# Designing a minibinder against a Clostridium bacteriocin

The target is a bacteriocin from Clostridium.

Target sequence: MKKITTLVLSVALFSGIFCQSAFATSASRSTSACNGKLTSDVWIQSMSDHDGTGEFQVAAKYSGTKPRYANWIKTQWEFYSVGVGAGITWSGITANVSGSGHSTGSYWKNTNSRSASFRGRVSGNGLCLYVGCTNTATMFAWGKPYSTLAKV

Starting minibinder: NRRRERLARRFRWKGAEIVARKAAERGESPEDFYERIMKAAIRELIRVAISSDDREARRRLRRYARRLLREEGLEGDRELLRLLRRYERQ

A model of the two together, with the target as the first chain:
Amino acid sequence: MKKITTLVLSVALFSGIFCQSAFATSASRSTSACNGKLTSDVWIQSMSDHDGTGEFQVAAKYSGTKPRYANWIKTQWEFYSVGVGAGITWSGITANVSGSGHSTGSYWKNTNSRSASFRGRVSGNGLCLYVGCTNTATMFAWGKPYSTLAKV
Amino acid sequence: NRRRERLARRFRWKGAEIVARKAAERGESPEDFYERIMKAAIRELIRVAISSDDREARRRLRRYARRLLREEGLEGDRELLRLLRRYERQ
């Protein structure tokens, strides 16, 4: 009885963990690019306050003026989770793209641009304790590549 | 919040089923399997807290990992405590 009761109580507390991840995460990281900066941004909404699904936003942003536009600029996100049998599903809010798996993500790329961004929703599957994301910003301008990564 | 409480309750029942099924597949007691997965999960939370670029998230994840250690009765695991204390000083 004690061992079985302990397991049930532990699982009950374990289940409450998903509700304890009730905070948003965000990060921003920059690197020098041309006469400005390339910035990677990532944000994930509190998931427990929204029934286990959070909005997310990622972006790559170029602030320089020489050149005014990157030949191309890309934001590339990859979700990861902590848990048991944990998986991830995500989808765009306006764009018709989605993914699922133990580690899943995609990218959004613009040509002749100063930025690339993406908005979506993400959910953890299984016994998921935490969902995080790495966002890699890359750009190519005047024959040179630039990259920086932010992680939550 | 009633929505958060409903979600937690649903997760508890699913969690118990998952632990029981996974333990049976591996020929392990549910208690041993659960202890092992919880230690691994806490270790991963500390690893995330070390690598996250969000300073507030690092603080909250440290508190979360410490709460899990206490609530799951794993405060005797010196390796997990050492990892948590090392990170908290950074």
């Amino acid at each position: 009885m004690k061992k079985i009761t302990t397991l049930v109580l532990s699982v009950a507390l374990f289940s409450g963990i998903f509700c304890q991840s009730a905070f948003a995460t965000s990060a921003s990281r920059s690197t020098s690019a041309c006469n400005g900066k390339l910035t990677s941004d990532v944000w994930i909404q509190s998931m427990s306050d929204h029934d286990g699904t959070g909005e997310f936003q990622v972006a790559a942003k170029y602030s320089g003026t020489k050149p005014r536009y990157a030949n191309w600029i890309k934001t590339q996100w990859e979700f990861y989770s902590v848990g048991v049998g944990a998986g991830i599903t995500w989808s765009g809010i306006t764009a018709n793209v989605s993914g699922s798996g133990h580690s899943t993500g995609s990218y959004w790329k613009n040509t002749n641009s100063r930025s690339a961004s993406f908005r979506g929703r993400v959910s953890g599957n299984g016994l998921c304790l935490y969902v995080g994301c790495t966002n890699t910003a890359t750009m190519f301008a005047w024959g040179k590549p630039y990259s920086t990564l932010a992680k939550v | 919040n009633r929505r958060r409480e409903r979600l937690a309750r649903r997760f508890r029942w699913k969690g118990a089923e998952i632990v029981a099924r996974k333990a049976a597949e591996r020929g392990e007691s549910p208690e041993d399997f659960y202890e092992r997965i919880m230690k691994a999960a806490i270790r991963e939370l500390i690893r995330v807290a070390i690598s996250s670029d969000d300073r507030e998230a690092r603080r909250r994840l440290r508190r979360y990992a410490r709460r899990l250690l206490r609530e799951e009765g794993l405060e005797g695991d010196r390796e997990l405590l050492r990892l948590l204390r090392r990170y908290e000083r950074q």

All structures and binding effects here come from computation, not measurement.

## Helices 2 and 3

What does L45S/E72G do to the starting binder?

Prediction: Binding is expected to be severely impaired, so the starting design remains the template. L45 packs against target V82 and Y130, and E72 hydrogen-bonds to target S10. The candidate cannot be placed reliably, perhaps because the smaller residues give up these contacts.

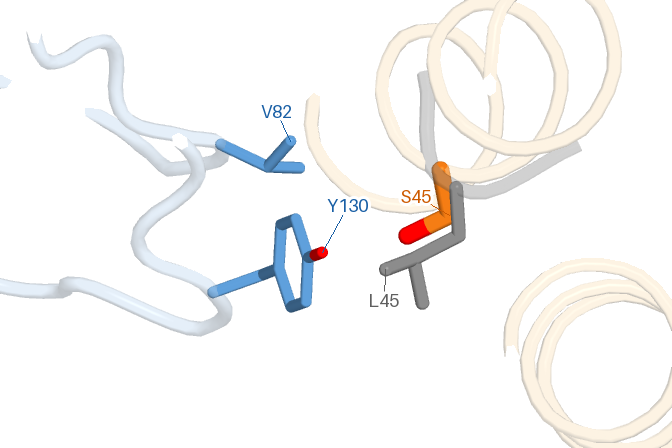
L45S beside target V82 and Y130, with the old side chain gray, the new one orange and target residues blue. Only one of the repeated predictions is pictured each time, with dashes for its possible hydrogen bonds; only those that persist from model to model count as bonds in the text.

How does Y64L fare?

Prediction: It is predicted to improve binding and becomes the template. Tyrosine rests on polar target Q20, while leucine meets target I17, plausibly a better hydrophobic match. The gain comes despite losing R3's salt bridge to target D51 and L45's contact with target Y130.

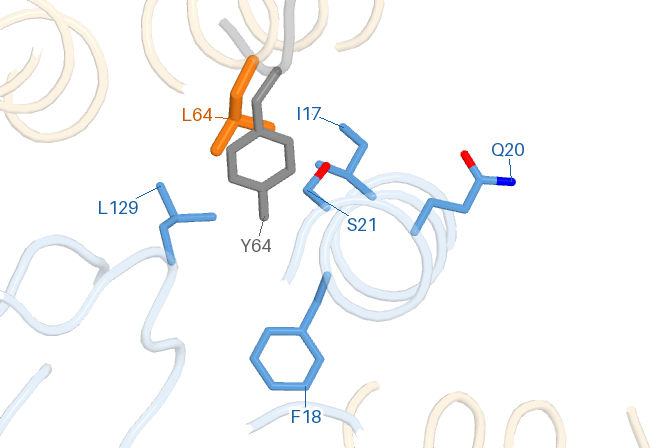
Y64L with target I17, F18, Q20 and L129.

What about R60F?

Prediction: This mutation is predicted to impair binding sharply and is dropped. Arginine lies against target F23, but phenylalanine yields no dependable pose. The site may suit a flexible, polar side chain better than a rigid ring.

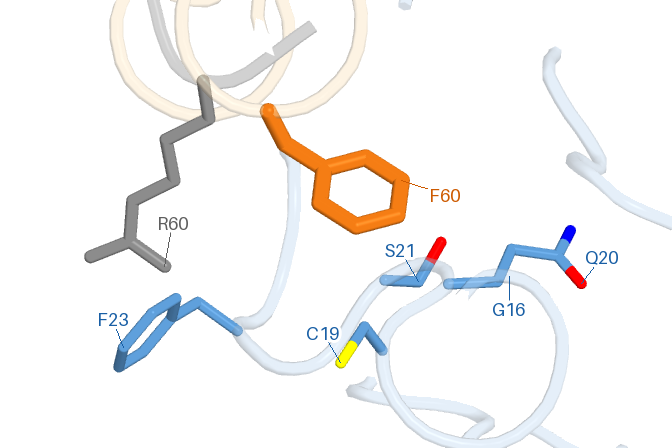
R60F with target Q20, S21 and F23.

What happens with I37L/V48I?

Prediction: The pair is predicted to impair binding heavily, and the template stays. I37 contacts target V84, and V48 sits against target Y80 and Y130. Both replacements remain hydrophobic, yet no convincing complex forms, suggesting that shape matters at one or both sites.

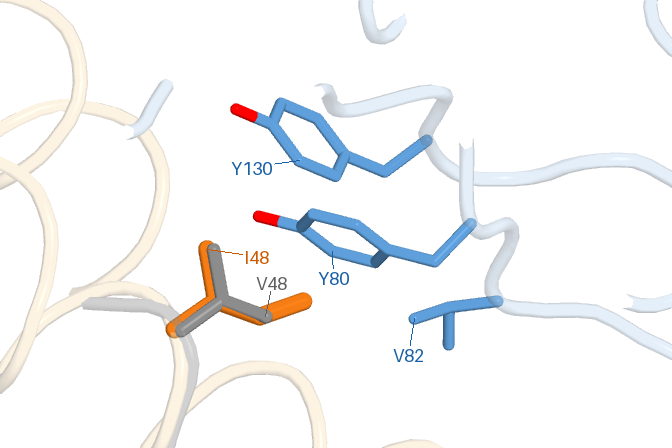
V48I with target Y80, V82 and Y130.

## Helix 1 and the region around the second loop

What follows from I18L/S51E?

Prediction: Modelled binding improves, and both mutations join the template. Residue 18 moves from target G126 to the hydrophobic V84. Serine 51 hydrogen-bonds to target K151, whereas glutamate forms a salt bridge with it. Binder L7 also contacts target F18. Either mutation could supply the gain.

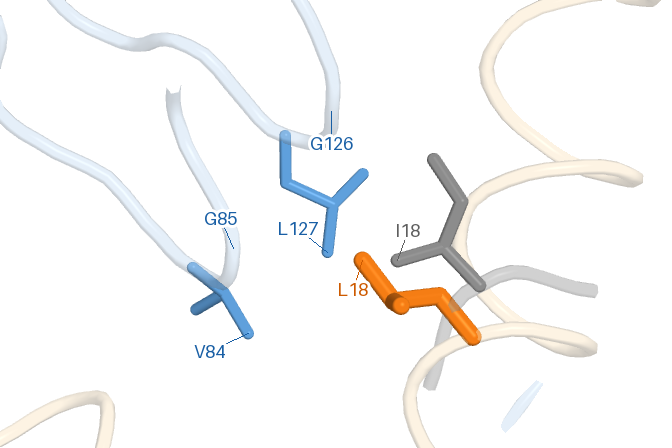
I18L with target V84, G85, G126 and L127.

How does K22M/S52V/L61I compare?

Prediction: It is predicted to impair binding and is set aside. Unlike lysine, M22 reaches target G85. V52 settles against target K151 and V152, which serine only grazes, and I61 keeps leucine's contact with target Y130. However, L18 leaves target V84 and R12 leaves target V11, which may offset the additions.

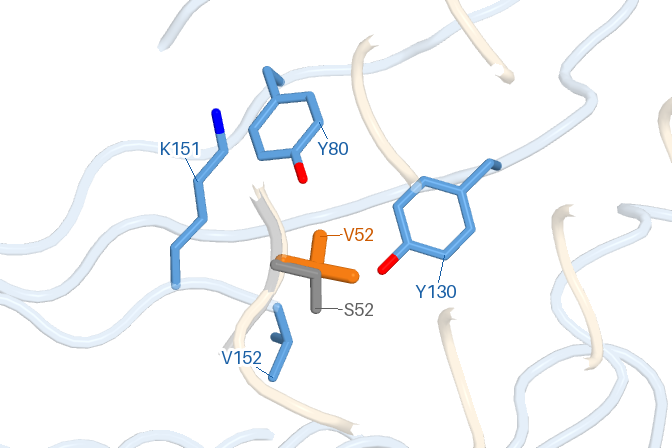
S52V with target Y130, K151 and V152.

What is the effect of R3E/L18F/I37A/D54L?

Prediction: The set is predicted to impair binding, so none is kept. In a shifted pose, F18 spreads across target V84, G85, G126 and L127, A37 still meets target V84, and E3 has no steady partner. Leucine 54 contacts target K151 but cannot replace aspartate's hydrogen bond to the target S26 backbone, one possible cost.

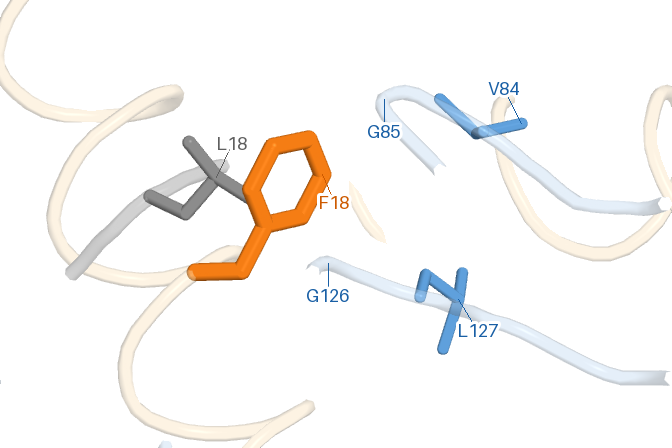
L18F with target V84, G85, G126 and L127.

What does F11W do?

Prediction: Computed binding is essentially unchanged, and the template stands. Phenylalanine touches target F14, F18 and L127. Tryptophan keeps L127, adds G126 and hydrogen-bonds to target S15, but L7 and L18 each lose a hydrophobic contact, so the exchange may simply balance out.

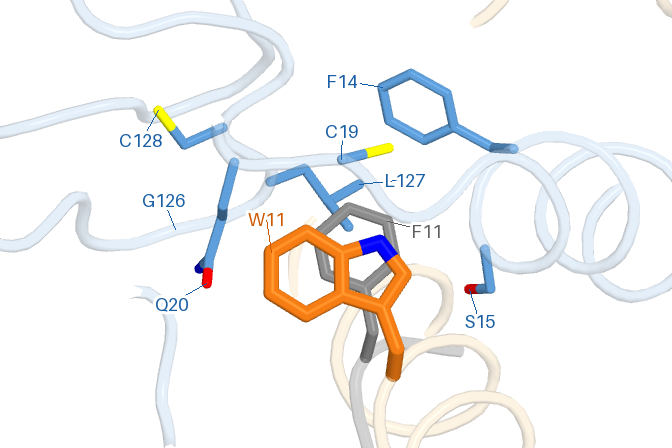
F11W with target F14, S15, G126 and L127.

And F11E/L18I/A41V/S52G?

Prediction: These are predicted to impair binding greatly and are discarded. The pose shifts, with I18 moving to target L127, V41 meeting target G83 and G52 only brushing target K151. Glutamate 11 loses phenylalanine's hydrophobic contacts. Charge probably suits that patch poorly, though the other mutations may contribute.

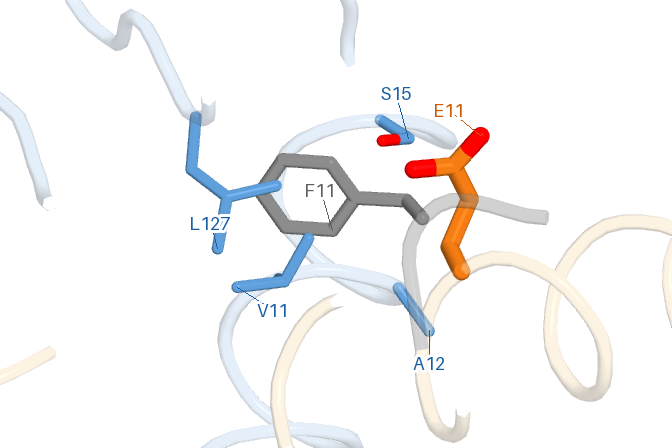
F11E with target V11, S15 and L127, the old binder laid onto the new pose.

## Around target F23, V84 and K151

What comes of R60E/L61I?

Prediction: The pair is predicted to impair binding and is not retained. E60 stays on target F23, and I61 touches both F23 and Y130 of the target. Elsewhere, L7 leaves target F18 and E31 leaves target K3. The local contacts offer no clear explanation.

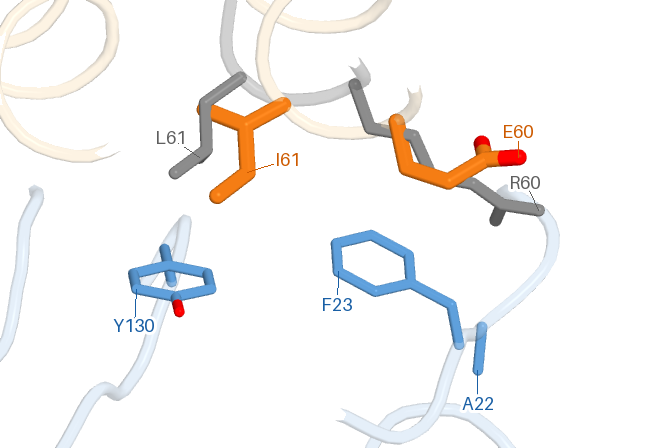
L61I and R60E with target A22, F23 and Y130.

How does W13E/I37G/R60E turn out?

Prediction: This combination is predicted to improve binding and becomes the template. Residue 13 has no steady contact before or after, and E60 stays on target F23. G37 only skims target V84, but the pose shifts: F33 and M38 now pack there, while L18 moves to target G126. Removing isoleucine may make room for this arrangement, though no mutation can be credited alone.

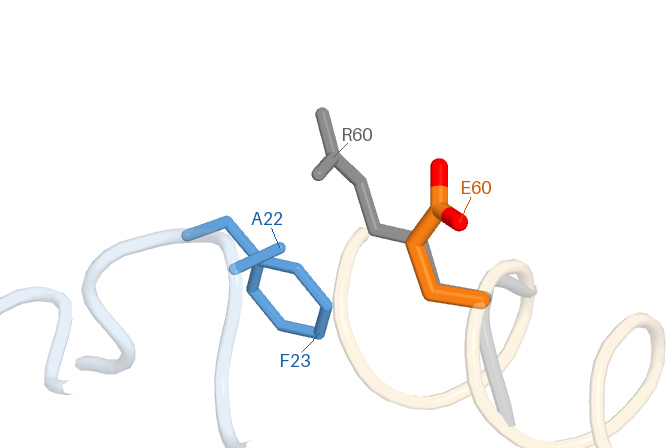
R60E with target A22 and F23.

What changes with M38V/D53Q/R67L?

Prediction: Binding is expected to be impaired, and the template holds. As the pose shifts, the shorter V38 scarcely reaches target V84. Glutamine 53 preserves the hydrogen bonds to the target K151 backbone but loses aspartate's salt bridge to target R29. Residue 67 remains peripheral. Lost packing and lost charge pairing are both plausible causes.

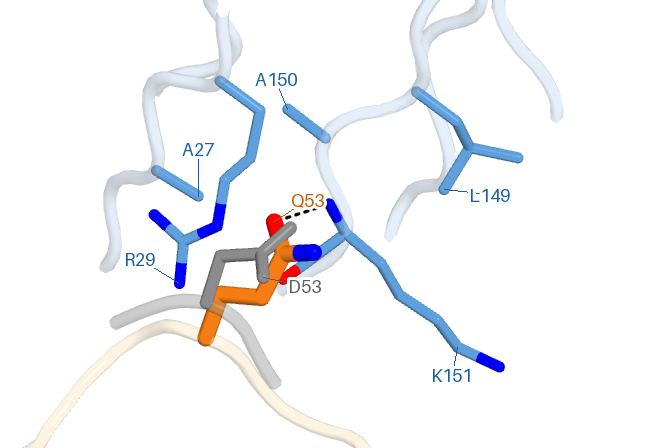
D53Q with target R29, A150 and K151.

Where does K22M/D54G lead?

Prediction: Little change in binding is predicted, so neither is adopted. M22 gains target G85, while glycine gives up D54's hydrogen bond to the target S26 backbone. That bond appears dispensable in this combination.

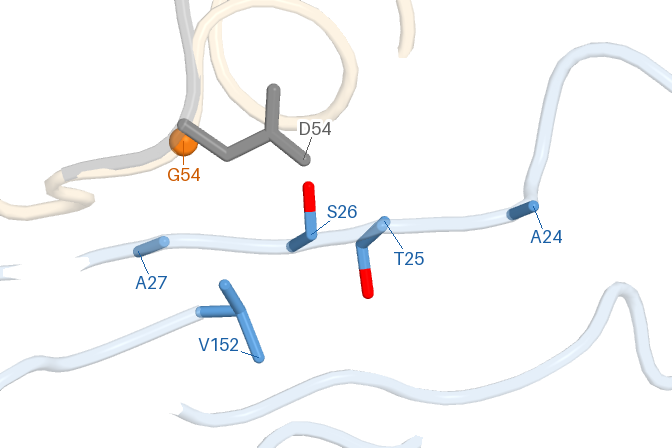
D54G with target S26, A27 and V152.

What about F11W/K22M/S52V/R62A?

Prediction: Together they are predicted to improve binding, and all enter the template. The pose shifts, and residue 11 trades target F18 and L127 for I17. M22 meets target G85, V52 packs against target K151 and V152, and residue 62 still has no steady partner. Added nonpolar contact may help. The first three mutations appeared in earlier candidates without a gain, so context seems to matter.

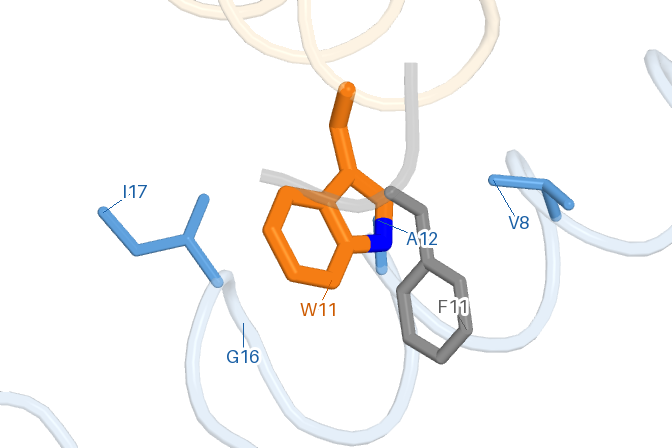
F11W with target V8, A12, G16 and I17, the old binder laid onto the new pose.

## Target Y130 and the binder's helical face

What does L61I do alone?

Prediction: Modelled binding stays about level, and the template keeps leucine. Both isomers pack against target Y130, which appears to accept either shape.

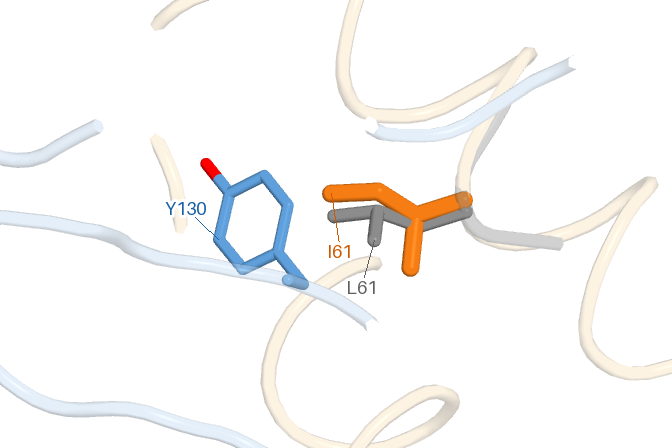
L61I with target Y130.

And in the combination E28M/K39R/L61I?

Prediction: No appreciable change in binding is expected, so the template stays. Residues 28 and 39 make no steady target contact in either form, and I61 holds target Y130. A new contact between L68 and target L129 brings no evident benefit.

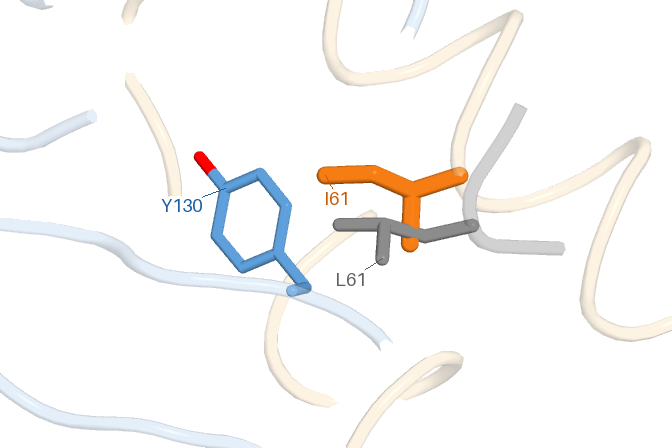
L61I beside target Y130.

How does Y34W/G37L/L64D/E71D perform?

Prediction: It is predicted to impair binding drastically and is rejected. The pose shifts, residue 34 loses target L7 and L127, and the shorter D71 loses glutamate's hydrogen bond to target S10. D64 has no steady partner. L37 meets target V84 while F33 and M38 lose it, suggesting that leucine crowds them out.

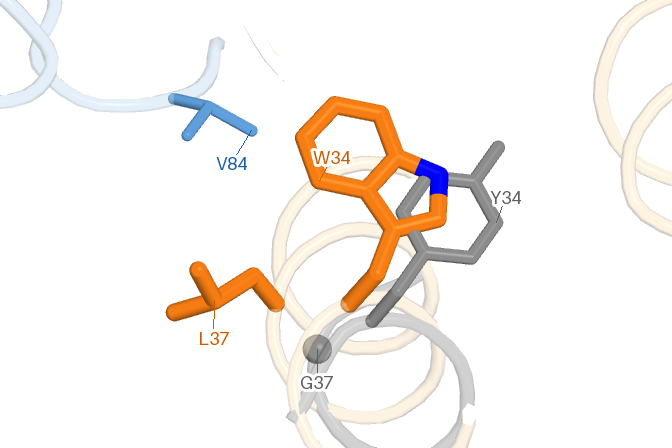
Y34W and G37L with target V84, the old binder laid onto the new pose.

What results from F33R/D53N/E71R?

Prediction: These mutations are predicted to impair binding severely and are left out. In the template, F33 covers target V84, D53 pairs with target R29, and E71 hydrogen-bonds to target S10. The candidate has no reliable pose. Adding charge at a hydrophobic contact and removing two acids could each contribute.

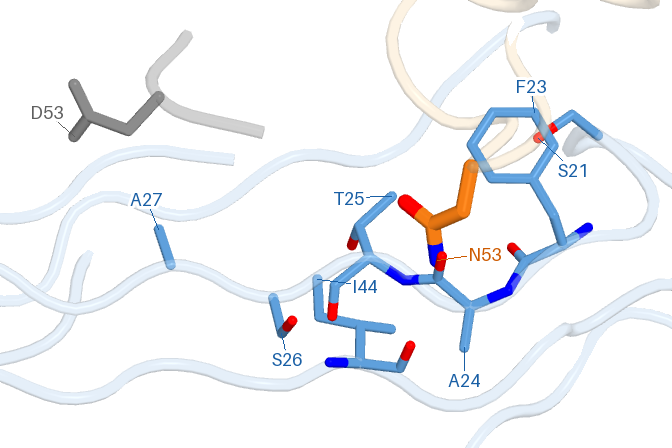
D53N with target A24, T25, S26 and A27, the variant laid onto the earlier design's pose.

## The whole interface

The best design carries F11W/W13E/I18L/K22M/I37G/S51E/S52V/R60E/R62A/Y64L. It is predicted to bind far better than the start, with a confidently modelled interface.

Final sequence: NRRRERLARRWREKGAELVARMAAERGESPEDFYERGMKAAIRELIRVAIEVDDREARRELARLARRLLREEGLEGDRELLRLLRRYERQ

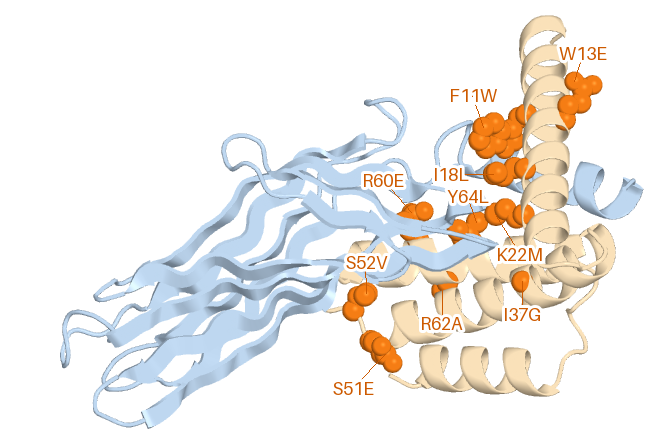
The final complex, with the target pale blue, the binder pale orange and side chains that differ from the start as orange spheres.

## What this target wants

The predictions favor a hydrophobic helix 2 face: F33 and M38 on target V84, Y34 on target L7 and L127, L45 on target V82, and V48 on target Y80 and Y130. Glycine at 37 appears to leave useful room. Helix 1 contributes an aromatic residue at 11, with L18 and M22 against target G126 and G85. On helix 3, leucine or isoleucine at 61 suits target Y130, and leucine is preferred to tyrosine at 64.

The favored polar contacts use acidic side chains: E51 with target K151, D53 with target R29, and E71 with target S10. Between the first two, V52 packs against target K151 and V152.

The predictions argue against phenylalanine at 60 and, less certainly because these came with other mutations, against charge at 11 or 33, leucine at 37, smaller residues at 38 or 45, and replacing D53 or E71.